# Fitting a minibinder to a BrnT family toxin

The binder covered a surface of a BrnT family toxin from Pseudomonadota where leucines on the strands lay beside a helix near the C-terminus, forming a nonpolar patch with charged edges.

Target sequence: MELEYDHDKDVRNLAKHGVSLAEASRLESDTLLAWEDRRKHYGEPRMAGLALMNDRLYSVVHVERGARRRIISLRKANRREVNRYASEN

Starting binder, 63 residues: SVAEKLDRLRRARNQFEALRVFKSFSPADQRAVIEEMERNEGDPDLARFFAVIKVIYDYLTNF

The predicted pose of the binder on its target:
Amino acid sequence: MELEYDHDKDVRNLAKHGVSLAEASRLESDTLLAWEDRRKHYGEPRMAGLALMNDRLYSVVHVERGARRRIISLRKANRREVNRYASEN
Amino acid sequence: SVAEKLDRLRRARNQFEALRVFKSFSPADQRAVIEEMERNEGDPDLARFFAVIKVIYDYLTNF
């Protein structure tokens, strides 16, 4: 799996969340819980997900492009997202 | 027993099954299991789930 991201979005993500999109390469992919993000307006469907990195749960938004994954945003998960992850069957 | 609960965690097929099993334990047993997993850091079958279990346990118990 190859990760990619827009450098302008990376700058904004780092400013807003304190996390570089490049860090998504460190997400533990075998812990990923993902679903389609239906909160989008126009454009291609985006995937939202939760996965571990550095012993902490992170929220990631991405677009699947075959063998590549474009990272849109990355941030620490909030309490509701941790609860969602813990409740998944 | 704690040993039986650890065996159930070792048998989990993925992190979601491991979390379901862990959540079924009483609060006292959850604490005991965490402590025992910390003492058994060399057991790869337990180690693969410990991070996710610990993160969730800490988050849920701290409000």

At the start, Phe16, Leu19 and Lys23 on binder helix 2 lay against target Leu33, Tyr85 and Ala86. On binder helix 4, Val52, Val55, Ile56 and Tyr59 spanned the surface from target Leu52 to Arg79. All structures and binding effects here were computed rather than measured, and may be mistaken.

## Helix 4 and the acidic edge

The Ala51Arg mutant was predicted to bind far more strongly than the starting design. On helix 4, alanine had only grazed target Leu52 and Asp55, whereas arginine formed salt bridges with target Glu28 and Asp55. Its long, positive side chain probably suited this pair of acidic loop residues. The mutation was carried forward.

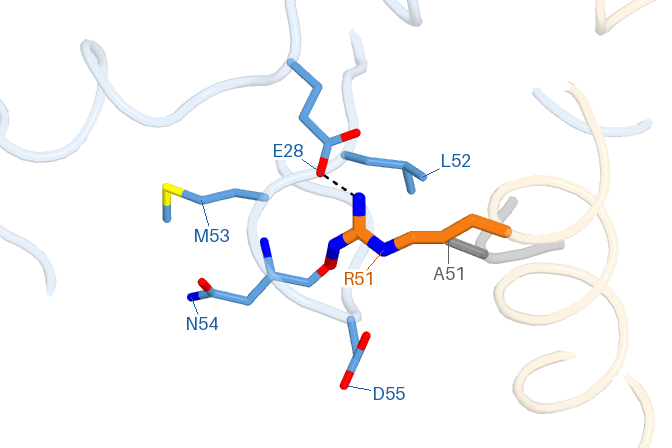
Ala51Arg near target Glu28, Leu52 and Asp55, with the old side chain gray, the new one orange and target residues blue. In every panel, a dashed line is a polar contact in that particular model; the text follows the consensus of the predictions, so the two can differ.

For Val55Arg, Ile56Lys and Tyr59Leu together, the predicted verdict was strongly unfavorable against the best design so far. The original helix 4 residues had covered target Leu52, Val82, Tyr85 and their neighbors, and the mutant could not be placed reliably. Putting two charges on a largely nonpolar patch may have been costly, though no mutation was tested separately.

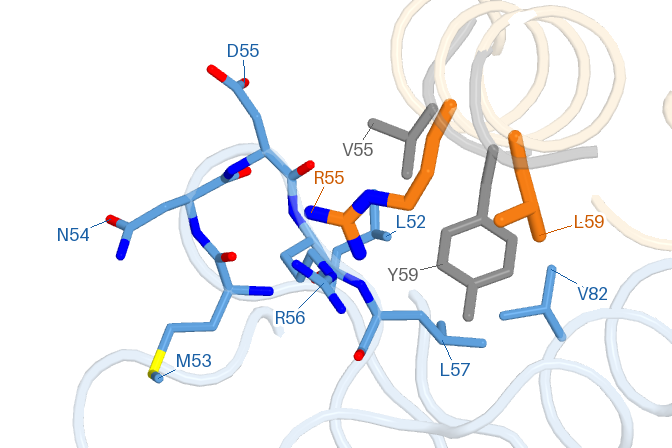
Tyr59Leu and Val55Arg laid onto the earlier design's pose, near target Leu52, Arg56 and Val82.

Computed against the best design so far, Gln15Asn with Arg51Glu was strongly negative for binding. Binder Gln15, on helix 2, had hydrogen-bonded to the backbone of target Asp30, and binder Arg51 had paired with target Glu28 and Asp55. No dependable complex emerged, but repulsion between the new glutamate and that acidic pair was a plausible contributor.

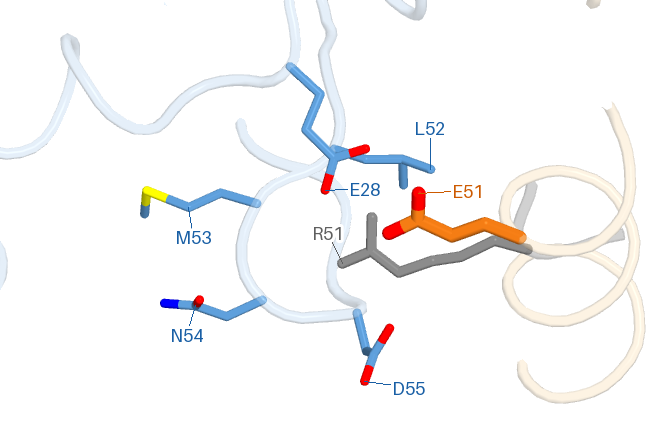
Arg51Glu beside target Glu28 and Asp55.

## The margins of the interface

The mutant carrying Asn14Asp and Thr61Ala was predicted to bind more strongly than the best design so far, and both mutations were kept. Neither position, in a loop and on helix 4 respectively, touched the target steadily before or after. Elsewhere, binder Leu60 and Phe63 gained contacts with target Arg79 and Ala86, while binder Lys23 left Ala86. The contacts offered no direct explanation.

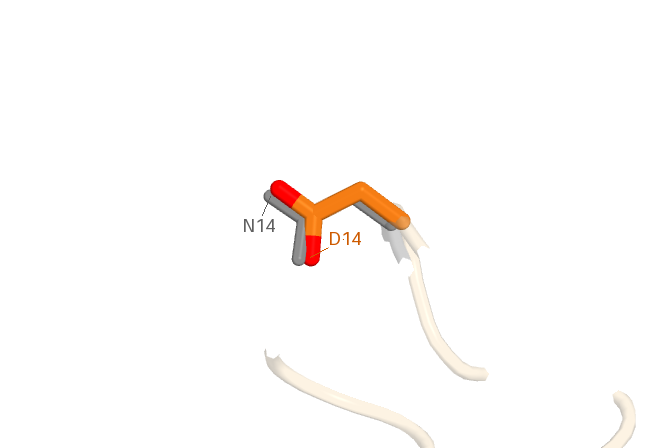
Asn14Asp, with no target residue close enough to be drawn.

## Where both helices met the target

For Gln15Arg, Val55Ile and Tyr59Gln, the predicted verdict was neutral, and the mutant was not kept. Arginine added a salt bridge to target Asp30, while isoleucine retained valine's contacts with target Leu52, Asp55 and Arg56. Glutamine hydrogen-bonded to the target backbone at Leu57, where tyrosine had used Arg79. Lost hydrogen bonds from helix 2 to target Ser87 and Glu88 may have offset any gain.

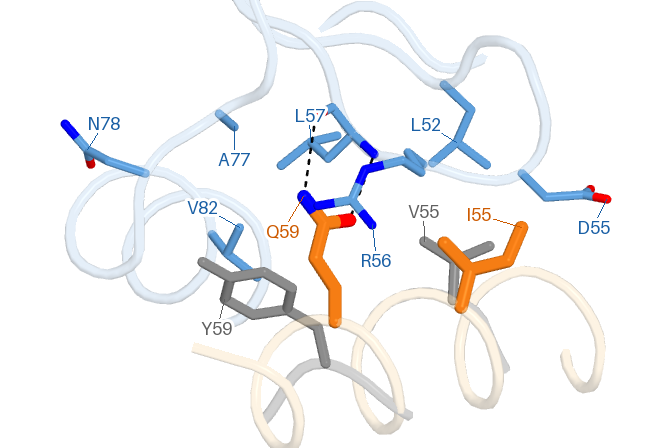
Tyr59Gln and Val55Ile among target Leu52, Arg56, Leu57 and Val82.

Computed against the best design so far, Gln15Arg with Lys23Met came out much worse. Here arginine merely rested against target Thr31, giving up glutamine's hydrogen bonds to the backbone of target Asp30 and Thr31. At position 23, a hydrogen bond to target Ser87 gave way to contact with Ala86. Helix 2 had perhaps lost too much polar anchoring without compensation.

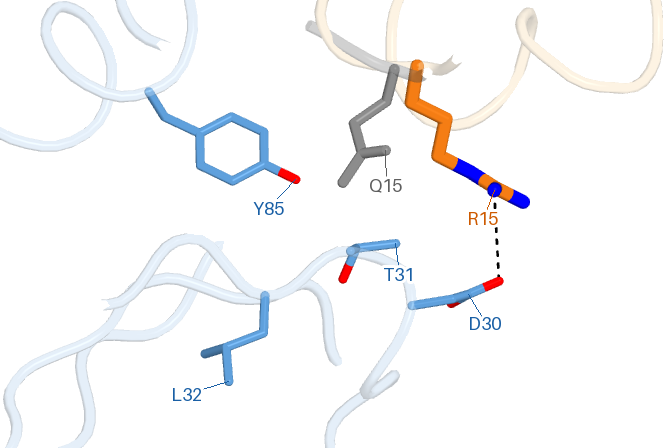
Gln15Arg near target Asp30, Thr31 and Tyr85.

The Phe16Tyr mutant was expected to bind far more weakly than the best design so far. Phenylalanine had nestled against target Leu33, Tyr85 and Glu88, and with tyrosine the binder found no convincing placement. Since only a hydroxyl had been added, this site probably lacked room or a hydrogen-bond partner for it.

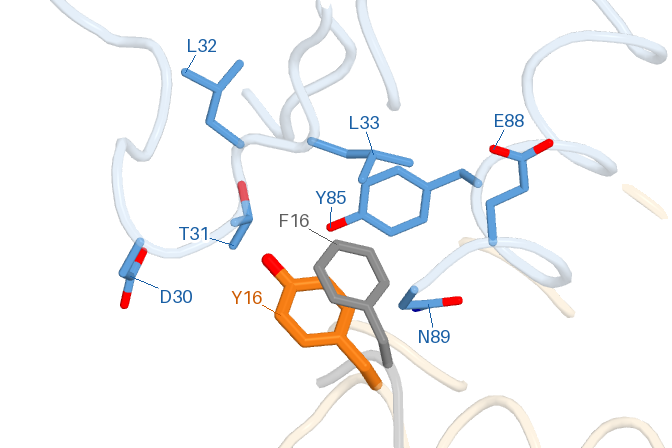
Phe16Tyr among target Leu33, Tyr85 and Glu88.

For Val55Ile with Tyr59Gln, the computed verdict was neutral, leaving the best design so far unchanged. Isoleucine held valine's contacts, and glutamine again moved the hydrogen bond from the backbone of target Arg79 to that of Leu57. The pair had fared similarly with Gln15Arg included, so that mutation's salt bridge had apparently added little.

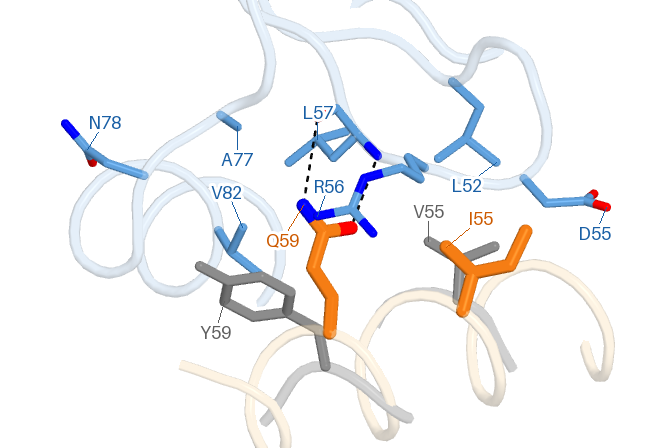
Tyr59Gln and Val55Ile beside target Leu52, Asp55, Leu57 and Val82.

Computed alone against the best design so far, Val55Ile was strongly negative for binding. Isoleucine still touched target Leu52 and Asp55 but lost Arg56, and binder Phe16 and Phe63 parted from target Glu88 and Ala86. Comparison with the previous mutant suggested that the extra bulk fitted only when glutamine replaced tyrosine at position 59, one helical turn away.

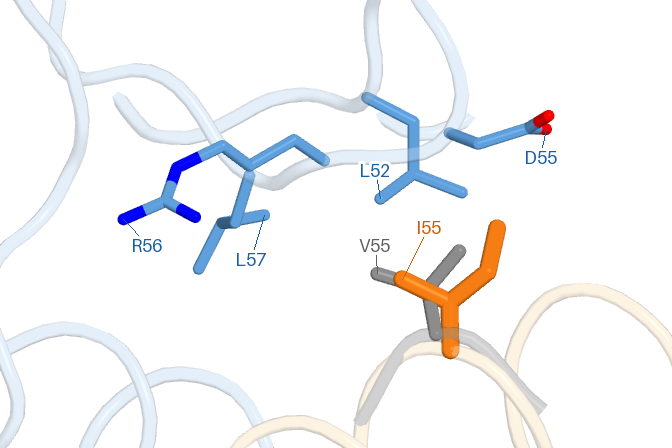
Val55Ile near target Leu52, Asp55 and Arg56.

## The face of helix 4 and its neighbors

The mutant combining Val55Lys and Leu60Gln was predicted to bind much less strongly than the best design so far. Valine had contacted target Leu52, Asp55 and Arg56, and leucine had leaned on target Arg79 and Val82. The new arrangement was uncertain, but polar side chains probably made poor substitutes for this nonpolar packing.

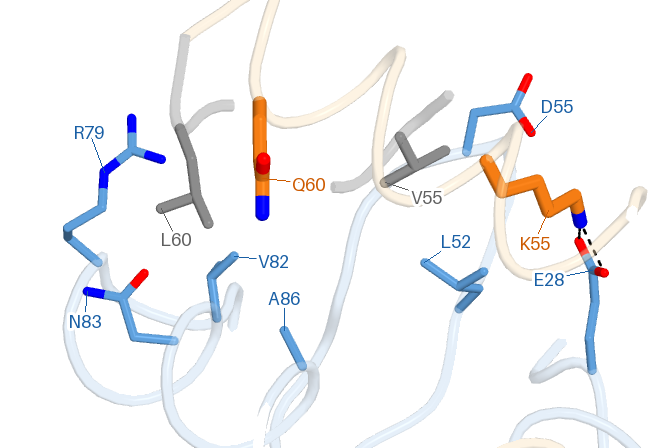
Val55Lys and Leu60Gln with target Leu52, Asp55, Arg79 and Val82.

For Arg51Val, Val52Pro and Tyr59Phe, the predicted verdict was strongly unfavorable, with no trustworthy complex. Valine could not form the salt bridges to target Glu28 and Asp55, and phenylalanine lacked the hydroxyl for bonding to the backbone of target Arg79. Proline, replacing a valine that touched target Thr31 and Leu52, may have distorted helix 4. Any of these could have contributed.

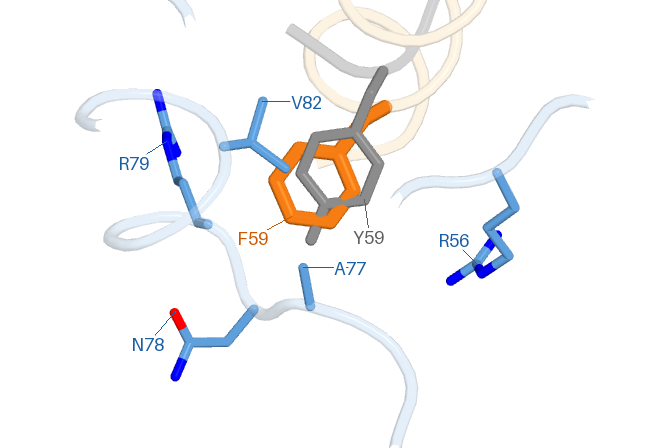
Tyr59Phe near target Ala77, Arg79 and Val82.

Computed against the best design so far, the combination of Lys23Met, Val55Ile and Tyr59Gln was positive for binding, and all three were carried forward. Methionine lay against target Ala86 in place of lysine's hydrogen bond to Ser87. Isoleucine kept valine's partners, and glutamine bonded to the backbone of target Leu57 instead of Arg79.

Because the helix 4 pair alone had been neutral, Lys23Met made the difference here, perhaps through better nonpolar packing. Its poor showing alongside Gln15Arg suggested that the benefit depended on the surrounding residues.

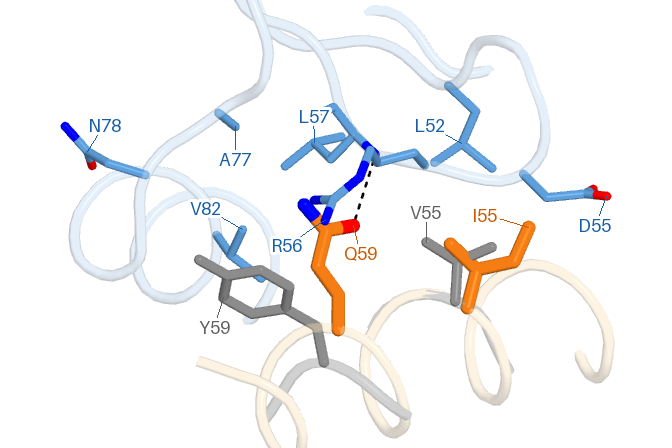
Tyr59Gln and Val55Ile with target Leu52, Arg56, Leu57 and Val82.

## Along the target's C-terminal helix

The Leu19Val mutant was predicted to bind far less strongly than the best design so far. From helix 2, leucine had reached both target Tyr85 and Ala86, but valine reached only Ala86. The shorter side chain probably left a gap beside the aromatic ring.

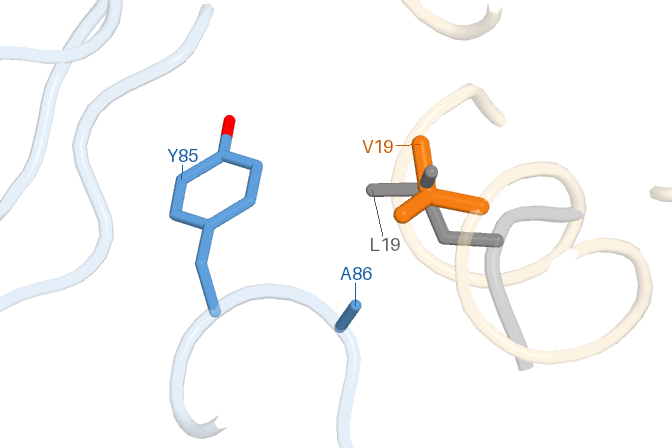
Leu19Val beside target Tyr85 and Ala86.

For Val52Ala with Phe63Leu, the modelled verdict was strongly unfavorable. Alanine scarcely reached target Leu52, which valine had covered. The binder's terminal phenylalanine had lain across target Asn78, Arg79 and Val82, whereas leucine only brushed Arg79. Both smaller residues gave up packing, and their effects could not be separated.

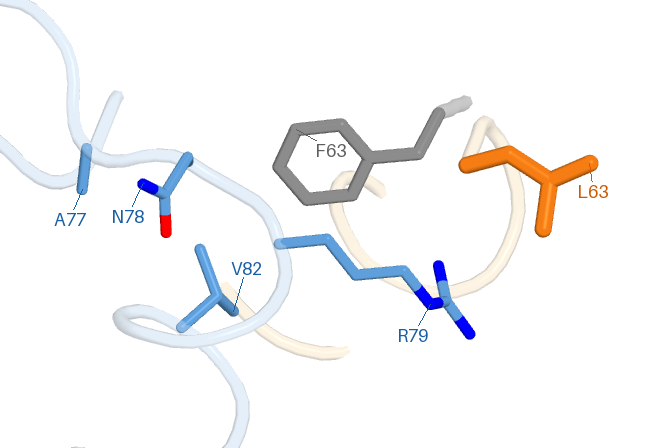
Phe63Leu near target Asn78, Arg79 and Val82.

Computed against the best design so far, Met23Leu with Phe63Asp was strongly negative for binding. Leucine preserved methionine's contact with target Ala86. Aspartate formed a salt bridge to target Arg56 but abandoned the ring's contacts with Asn78, Arg79 and Val82. An exposed charge pair probably could not repay that loss, although Met23Leu may also have mattered.

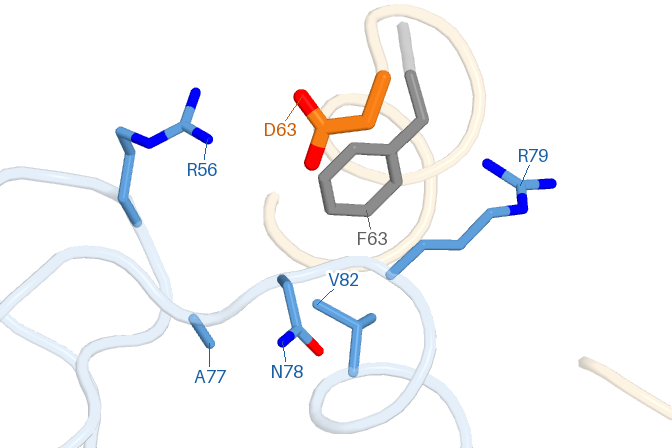
Phe63Asp with target Arg56, Asn78, Arg79 and Val82.

The mutant carrying Arg20Pro and Gln59Arg was expected to bind much more weakly than the best design so far. Binder Arg20 had rested on target Ser87, while proline made only glancing contacts and may have strained helix 2. At position 59, arginine lost the hydrogen bond to the backbone of target Leu57 and sat close to target Arg56, where like charges probably repelled.

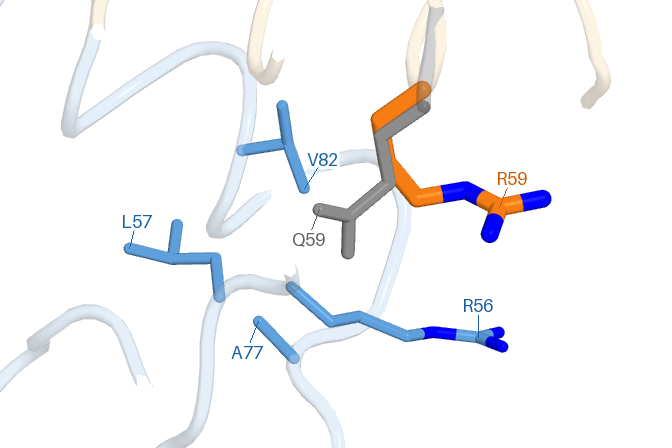
Gln59Arg near target Arg56, Leu57 and Val82.

For Phe16Val, Ile56Leu and Gln59Lys, the predicted verdict was strongly unfavorable, and the binder's position was unresolved. Valine removed the ring that had met target Leu33 and Tyr85, and leucine reshaped a side chain seated against target Leu57, Val82 and Tyr85. Lysine replaced the glutamine bonded to target Leu57, possibly bringing positive charge near target Arg56. No single cause could be assigned.

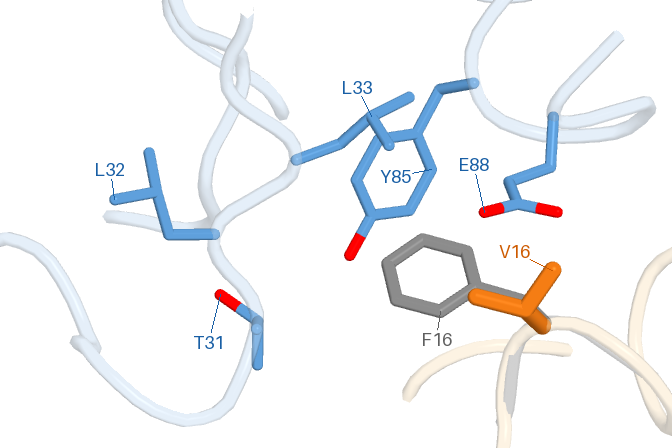
Phe16Val laid onto the earlier design's pose, near target Leu33 and Tyr85.

## The whole interface

The best design overall carried Asn14Asp, Lys23Met, Ala51Arg, Val55Ile, Tyr59Gln and Thr61Ala. It was predicted to bind far more strongly than the start, through a confidently modelled interface.

Final binder: SVAEKLDRLRRARDQFEALRVFMSFSPADQRAVIEEMERNEGDPDLARFFRVIKIIYDQLANF

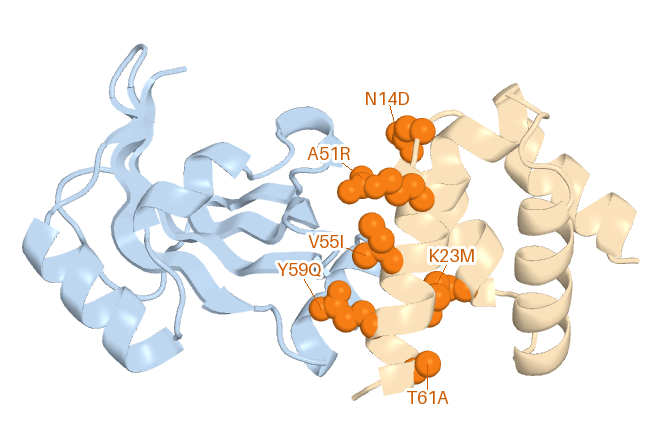
The final complex, with the target pale blue, the binder pale orange and side chains that differ from the start as orange spheres.

The predictions favored a nonpolar center with matched polar edges. On binder helix 2, they favored Phe16 against target Leu33 and Tyr85, and Leu19 long enough to reach Tyr85. The favored design also kept Val52, Ile56 and Leu60 over target Leu52, Leu57 and Val82, with aromatic Phe63 beside target Arg79, although these were changed only in combinations. The clearest single gain was arginine at position 51, facing target Glu28 and Asp55.

Binder Met23, Ile55 and Gln59 were favored as a set, supplying nonpolar contacts with target Ala86 and Leu52 and an uncharged hydrogen bond to the backbone of target Leu57. The predictions argued against a hydroxyl on the ring at position 16, a shorter residue at 19, and Ile55 alongside Tyr59. Less directly, combined mutations warned against an acid at 51, positive charges at 55, 56 or 59, smaller residues at 52 or 63, and proline within either contacting helix.